Biochemist: The target is Immunity protein 10 of a Janthinobacterium polymorphic toxin system, possibly just one domain of it: MSAGFTATELSVMNEDDALITTLAAPAGKGAPVYLMLQRADEYDEQDVAMGMDEPYIEYCGQEFAWYGHMHAVILHPNRLSVQMDAEAAMQMDDDGQIDVRFNLTPERYAQLQQALRTTFEGCDYYREER

The starting design is a 75-residue minibinder: MSPLRIYFLDKDGDIVYKVKLRRPLPKENIEKALDYGLEKVKEYGEIDVNIVSDEDDDELFKEYKEIVREVLKER

Structure prediction before any mutation:
């Protein structure tokens, strides 16, 4: 089983020392459906001590959230693919694969691409296809 | 990420230490952040603790403020 959804909204914002990128499905009556990625501008002693010195991912709620634990992050023209490691996959009770599909304008795609390059700077598991 | 912080204040109201609150924010993570800050300020005398946001969002604060108050009572 794989997790995923079709995103219709993209938000890229800088808030208080971090870059926050969110891909979200349309608002509805049910629980929010989104993928949120965060990259702190810099890591300090507290971040290191508390294990928060890696990119952050949150999928549809704070109970499915990690600093790190991403084995692969791949940006395609019409989707973002994330493979979580075995520990995260076990917590998700699935194969740990998250597939966020979208159809962005070229301008919005460039915004996402730039945000992901910043978010995963220095991370060897991030790549782009095509 | 939330811009929430825990400020540790001396008896004169001066900030002597700050701790960040980053997602995820279940009670346990707030406890860890609070304990981290309390250790950093243990040599100071009377310390007051306050939770603040750069944007001062009242509704988001009420939940987190109550968690901090609850945790401090256990200390």
């Amino acid at each position: 089983m794989s997790a995923g959804f079709t995103a219709t909204e993209l938000s890229v914002m800088n808030e208080d020392d971090a870059l926050i990128t969110t891909l979200a499905a349309p608002a509805g009556k049910g629980a929010p459906v989104y993928l949120m990625l965060q990259r702190a501008d810099e890591y300090d002693e507290q971040d290191v001590a508390m294990g928060m010195d890696e990119p952050y991912i949150e999928y549809c709620g704070q109970e499915f959230a990690w600093y790190g634990h991403m084995h692969a992050v791949i940006l395609h023209p019409n989707r973002l693919s994330v493979q979580m490691d075995a520990e995260a996959a076990m917590q998700m009770d699935d194969d740990g694969q998250i597939d966020v599909r979208f159809n962005l304008t070229p301008e919005r795609y460039a915004q996402l691409q730039q945000a992901l390059r910043t978010t995963f700077e220095g991370c060897d598991y991030y790549r782009e296809e095509r | 990420m939330s811009p929430l912080r825990i400020y540790f204040l001396d008896k004169d109201g001066d900030i002597v230490y700050k701790v960040k609150l980053r997602r995820p924010l279940p009670k346990e993570n707030i406890e860890k952040a609070l304990d981290y800050g309390l250790e950093k300020v243990k040599e100071y005398g009377e310390i007051d603790v306050n939770i603040v946001s750069d944007e001062d969002d009242d509704e988001l604060f009420k939940e987190y403020k109550e968690i901090v108050r609850e945790v401090l009572k256990e200390r």

Where do they meet?

Structural biologist: On an acidic surface with exposed methionines and tyrosines. Binder Lys20, Arg22 and Arg23 form salt bridges there, while binder Pro24 rests against target Tyr56 and Gln62. All structures and outcomes here are computed predictions, not laboratory measurements.

Biochemist: With the starting design as the current lead, what does R22M do?

Structural biologist: Binder loop residue Arg22 pairs with target Asp47 and touches target Met52. Methionine is predicted to be tolerated, and the lead stays. It only grazes the target, and the binder shifts, losing its Lys20 salt bridges but bringing its Val19 onto target Met50. These changes may cancel out.

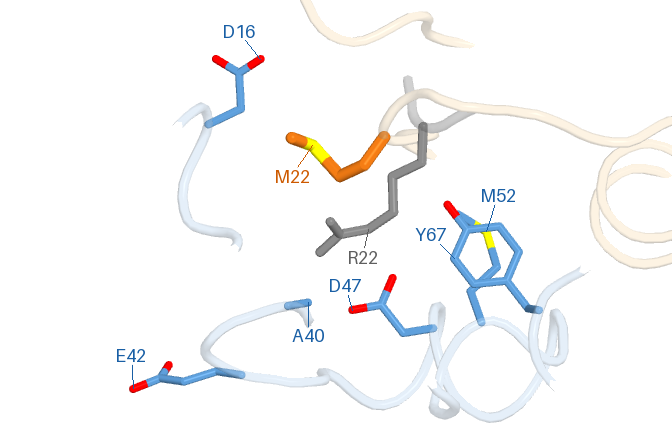
R22M near target Asp47, Met52 and Tyr67, with the old side chain gray, the new one orange and target residues blue. Throughout, dashed lines are the polar contacts of just the one model drawn; the text follows the consensus of the predictions, so the two can differ.

Biochemist: And R23K, next door?

Structural biologist: Binder Arg23 bridges to target Glu58, lies against target Tyr56 and Gln62, and makes a backbone hydrogen bond to target Tyr67. Predicted binding is reduced, with no reliable placement of the binder. Lysine keeps the charge, so arginine's broad, flat end group may matter.

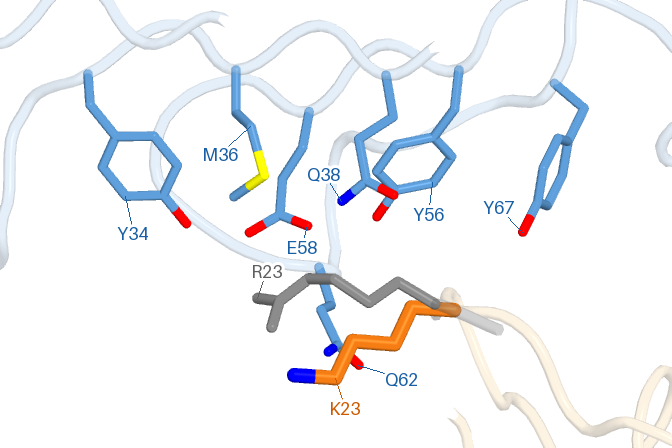
R23K with target Tyr56, Glu58, Gln62 and Tyr67.

Biochemist: What about V19S together with R22V?

Structural biologist: Val19, on the binder's second strand, brushes target Gln46, and Arg22 contacts target Asp47 and Met52. This mutant scores below the current lead, and its docking is uncertain. Losing a hydrophobic strand residue could contribute, but neither mutation is isolated.

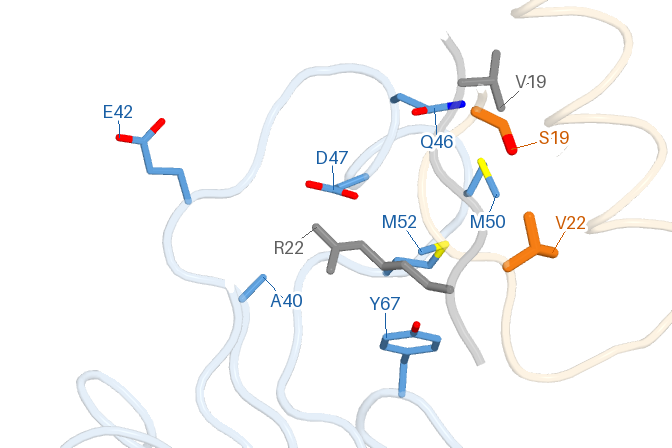
V19S and R22V with target Gln46, Asp47, Met50 and Met52.

Biochemist: How does R5M fare?

Structural biologist: Arg5, on the binder's first strand, has no lasting target contact. The mutation is predicted to impair binding. No clear pose emerges, and the contacts don't explain why.

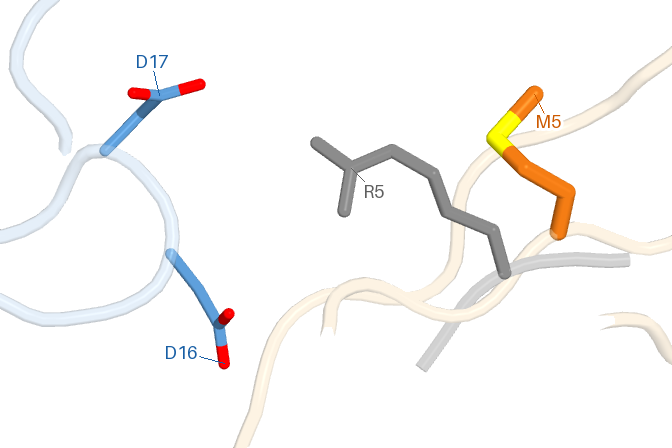
R5M with target Asp16 and Asp17.

Biochemist: What happens with R22L?

Structural biologist: It again replaces the arginine touching target Asp47 and Met52. Predicted binding is essentially unchanged, so the lead stands. Leucine finds no steady partner, but the binder shifts, setting its Leu21 on target Met50. The arginine's salt bridge seems dispensable in this background.

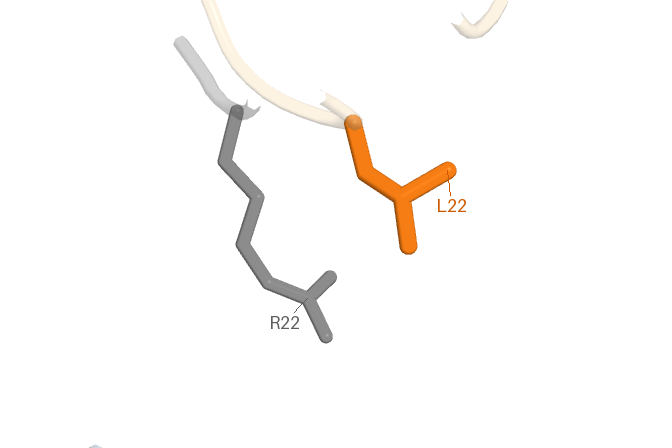
R22L, with the old binder laid onto the new pose.

Biochemist: And E55Y?

Structural biologist: Glu55 sits in a binder loop without a consistent target contact. The mutant scores about level with the lead and isn't kept. Tyrosine just skims target Glu15, probably too lightly to matter.

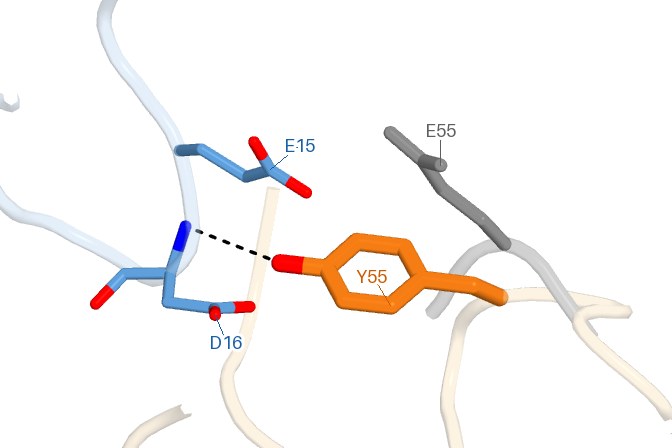
E55Y with target Glu15 and Asp16.

Biochemist: What does A33K do?

Structural biologist: Ala33, in the binder's first helix, lightly touches target Met50. Lysine is predicted to be damaging, leaving the pose unresolved. A long, charged side chain may fit poorly beside that hydrophobic methionine.

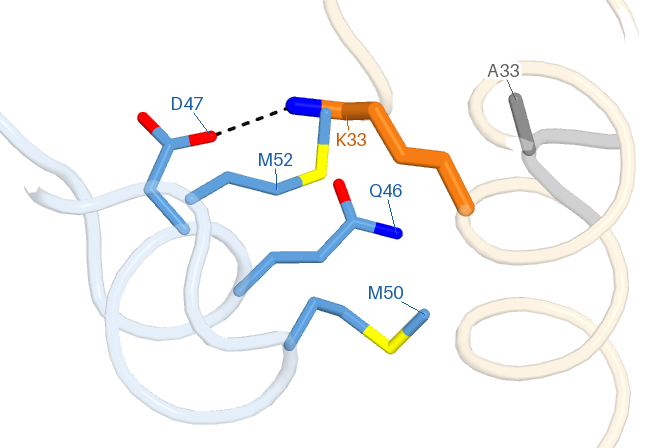
A33K with target Asp47, Met50 and Met52.

Biochemist: How about L25E?

Structural biologist: Binder loop residue Leu25 makes a backbone hydrogen bond to target Gln62. Predicted binding is reduced, and there is no dependable complex to inspect. Glutamate could make the same backbone bond, so lost hydrophobicity or repulsion from the acidic surface seems the likelier cause.

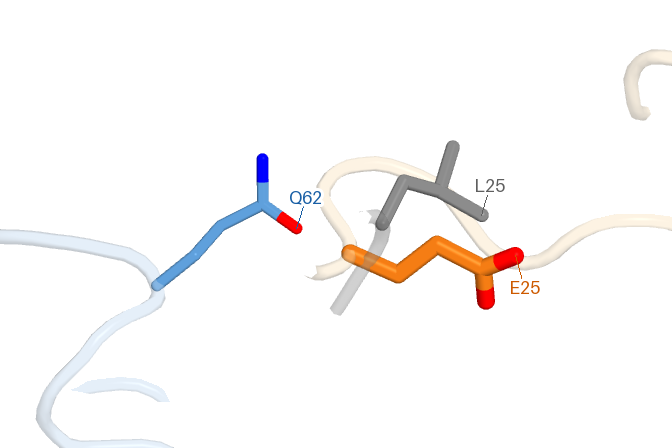
L25E laid onto the earlier design's pose, with target Gln62.

Biochemist: And D54E?

Structural biologist: Asp54, in a binder loop, lies near the like-charged target Asp16. The mutation is predicted to be tolerated, and the starting design remains the lead. Glutamate has no regular target contact, so relieving that repulsion apparently buys little.

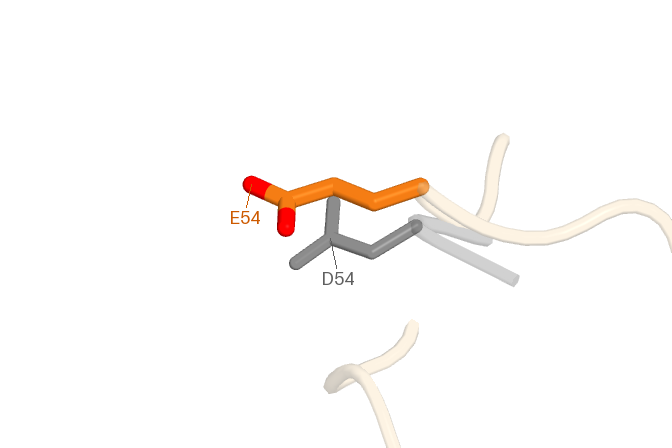
D54E, with the old binder laid onto the new pose.

Biochemist: What about R5V with L60K?

Structural biologist: Neither binder Arg5 nor Leu60, in its second helix, steadily touches the target. Predicted binding is greatly improved, and this becomes the current lead. Lys60 hydrogen-bonds to target Gln62. The binder shifts, giving up its Lys20 salt bridges while gaining Val19 packing on target Met50 and backbone hydrogen bonds to target Asp16 and Gln46. Val5 makes no contact, though valine generally suits strands. This mutant alone can't divide the credit.

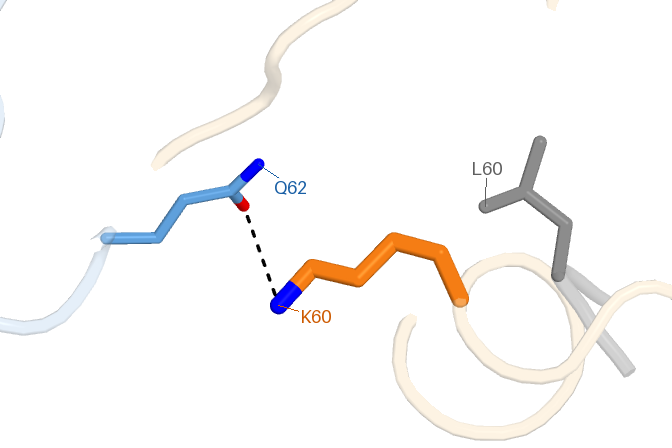
L60K with target Gln62, the old binder laid onto the new pose.

Biochemist: On that lead, what does S2K do?

Structural biologist: Ser2, in the binder's N-terminal loop, has no stable partner on the target. The mutant scores below the current lead. Lys2 pairs with target Glu15, but the pose moves, and binder Met1 and Lys20 lose backbone hydrogen bonds to target Asp16 and Gln46. The new bridge may not repay those losses.

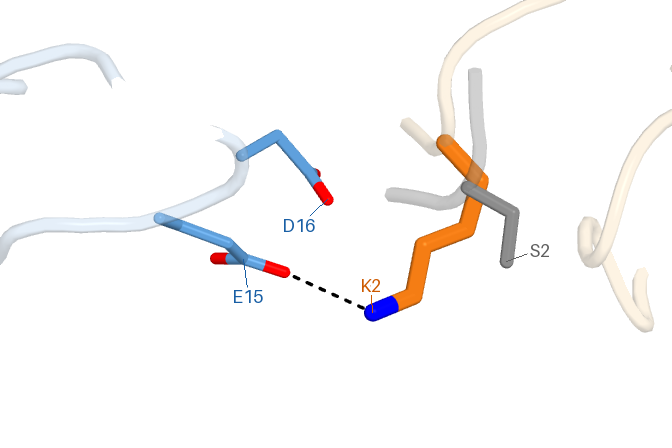
S2K with target Glu15 and Asp16, the old binder laid onto the new pose.

Biochemist: And K18E?

Structural biologist: Lys18, on the binder's second strand, has a backbone hydrogen bond to target Gln46. Glutamate is predicted to be advantageous and is carried forward. The same bond persists, so the contacts don't account for the gain. Charge balance within the binder is one possibility.

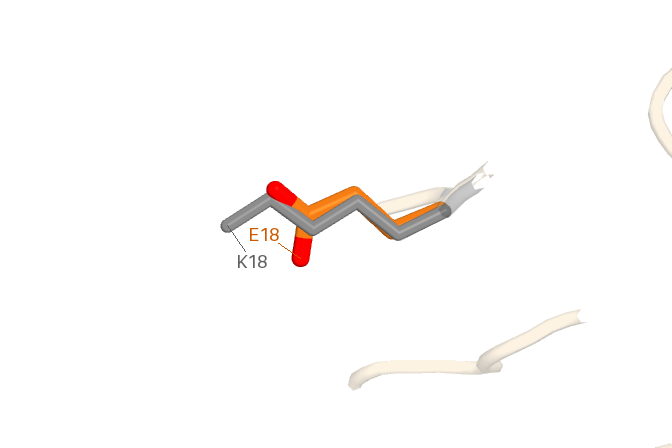
A close-up of K18E.

Biochemist: What does S2K do with Glu18 in place?

Structural biologist: Binder Ser2 still lacks a steady contact. Here the mutation is predicted to improve binding, and it joins the lead. Lys2 now bridges to target Asp44 and Asp47, while binder Met1 gains a backbone-to-backbone hydrogen bond with target Asp16, and binder Tyr17 bonds to target Gln46. Removing the positive charge at binder position 18 may let Lys2 reach this acidic pair, which would explain why one mutation has opposite effects in two backgrounds.

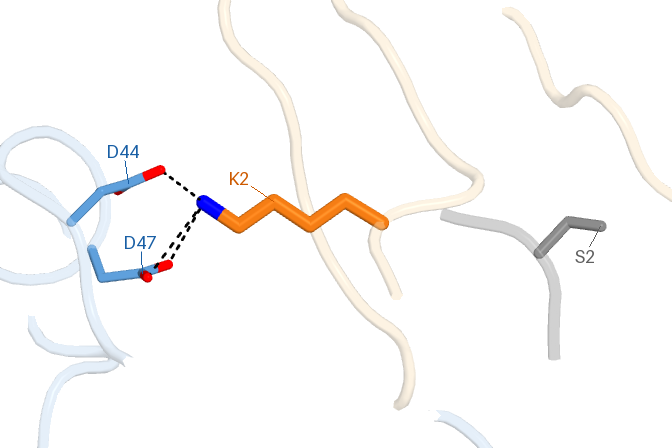
S2K with target Asp44 and Asp47, the old binder laid onto the new pose.

Biochemist: How does K60N compare?

Structural biologist: Binder Lys60 lies against target Gln62 and hydrogen-bonds to it. The mutant scores far below the current lead. Asparagine loses that contact, probably because it is too short, and binder Met1 loses its packing and backbone pairing with target Asp16. This suggests Lys60 contributes to the earlier double mutant's gain, without settling Val5's role.

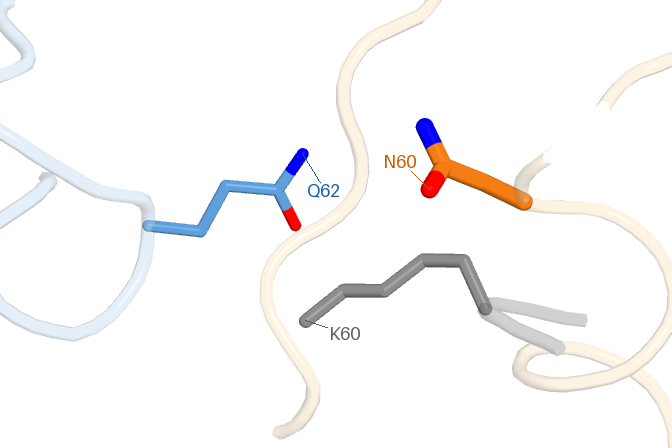
K60N with target Gln62.

Biochemist: What about V19R?

Structural biologist: Binder Val19 now rests on target Met50. Predicted binding is sharply reduced. Arginine forms salt bridges with target Asp44 and Asp47 and a hydrogen bond with target Gln46, but the methionine packing goes. Those polar contacts apparently can't replace it, and arginine may also compete with binder Lys2 for the same aspartates.

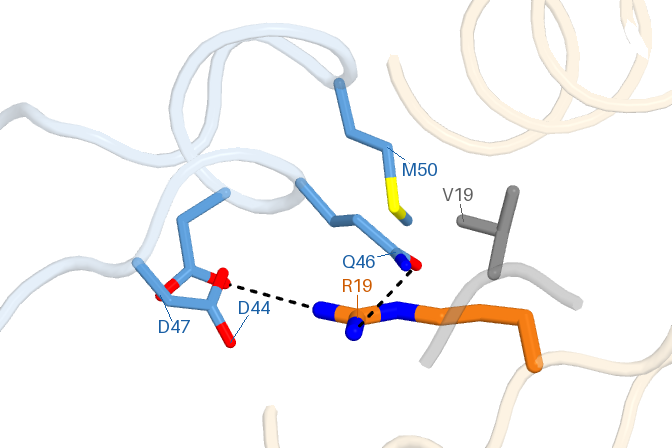
V19R with target Asp44, Gln46, Asp47 and Met50.

Biochemist: And M1N with P26A?

Structural biologist: Binder Met1 engages target Asp16 and Asp17, and binder loop residue Pro26 sits against target Tyr56 and Tyr67. The pair is predicted to be strongly damaging. Asn1 still contacts both aspartates but loses the backbone-to-backbone bond, while Ala26 touches target Gln62 instead of the tyrosines. Either loss, or both, could be responsible.

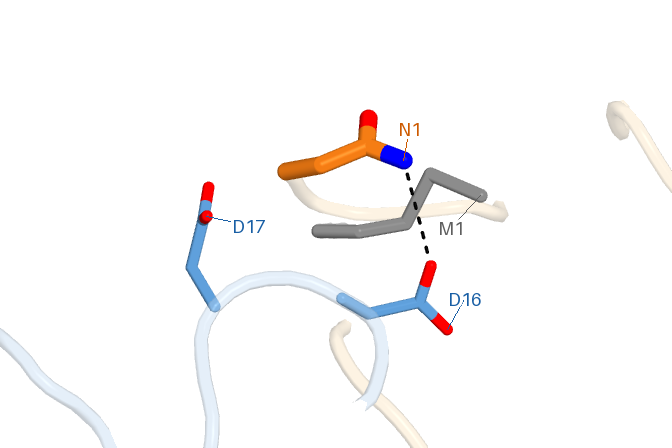
M1N with target Asp16 and Asp17.

Biochemist: What happens with V19H?

Structural biologist: This also replaces the valine on target Met50, and it is predicted to impair binding severely. Histidine touches both target Met50 and Gln46, yet binder Arg22 comes off target Tyr67, and binder Tyr36 off target Gln46. Merely reaching the methionine seems insufficient. Together with the serine and arginine mutants, this points to a need for a compact hydrophobic side chain.

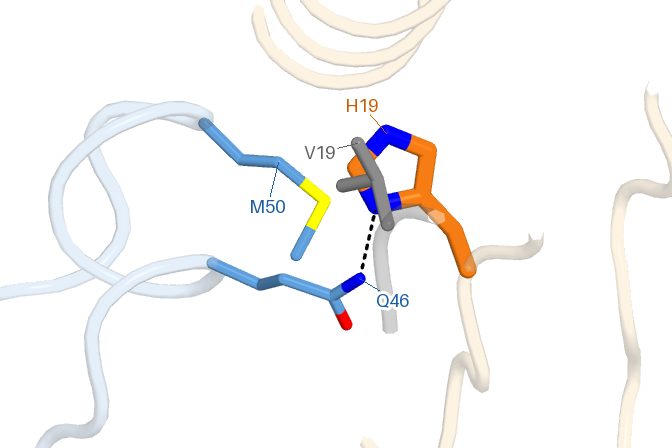
V19H with target Gln46 and Met50.

Biochemist: And P26L?

Structural biologist: Binder Pro26 contacts target Tyr56 and Tyr67. Leucine scores below the current lead. It spreads across target Tyr56, Gln62, Ala65 and Trp66 but leaves Tyr67, and binder Glu28 loses its hydrogen bond to target His69. Proline's rigid ring may hold the loop in a shape that neither leucine nor alanine maintains.

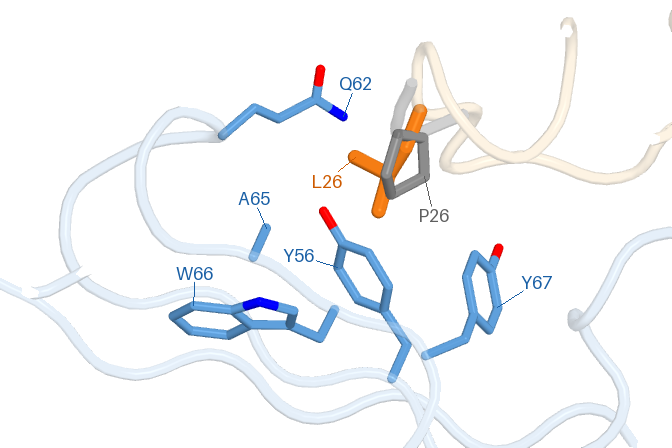
P26L with target Tyr56, Gln62, Ala65, Trp66 and Tyr67.

Biochemist: Which design ranks highest overall?

Structural biologist: The one carrying S2K, R5V, K18E and L60K, which has a confidently modelled interface and far better predicted binding than the start: MKPLVIYFLDKDGDIVYEVKLRRPLPKENIEKALDYGLEKVKEYGEIDVNIVSDEDDDEKFKEYKEIVREVLKER

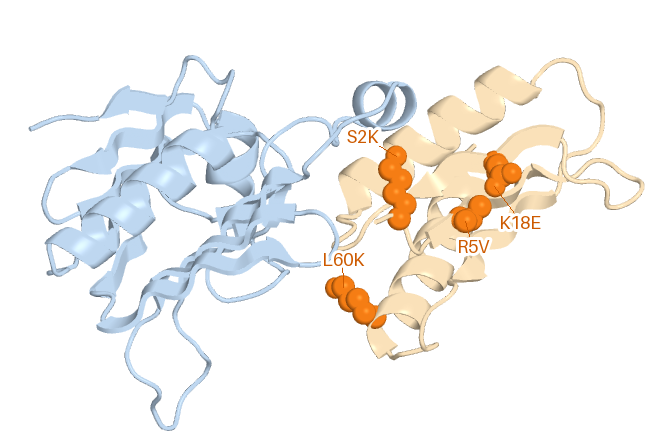
The whole final complex, with the target pale blue, the binder pale orange and side chains that differ from the start as orange spheres.

Biochemist: So what does this target want from a binder?

Structural biologist: The predictions favor a hydrophobic center with well-placed polar contacts around it. Binder Val19, Leu21 and Ala33 gather on target Met50, binder Leu25 covers target Met52, and binder Pro24 and Pro26 meet target Tyr56 and Tyr67. Small nonpolar side chains look best at binder positions 19 and 33, and proline at 26.

Around that center, they favor lysine at binder position 2 for target Asp44 and Asp47, provided binder Glu18 is present, and lysine at 60 for target Gln62. Backbone hydrogen bonds tie binder Met1 to target Asp16 and Asp17, and the binder's second strand to target Gln46. In the starting background, binder position 23 prefers arginine to lysine, while 22 accepts methionine or leucine.

They disfavor charge at binder positions 19, 25 and 33, histidine at 19, and the shorter asparagine at 60. Even on this acidic surface, extra salt bridges aren't predicted to help when they come at the expense of central packing or backbone hydrogen bonds.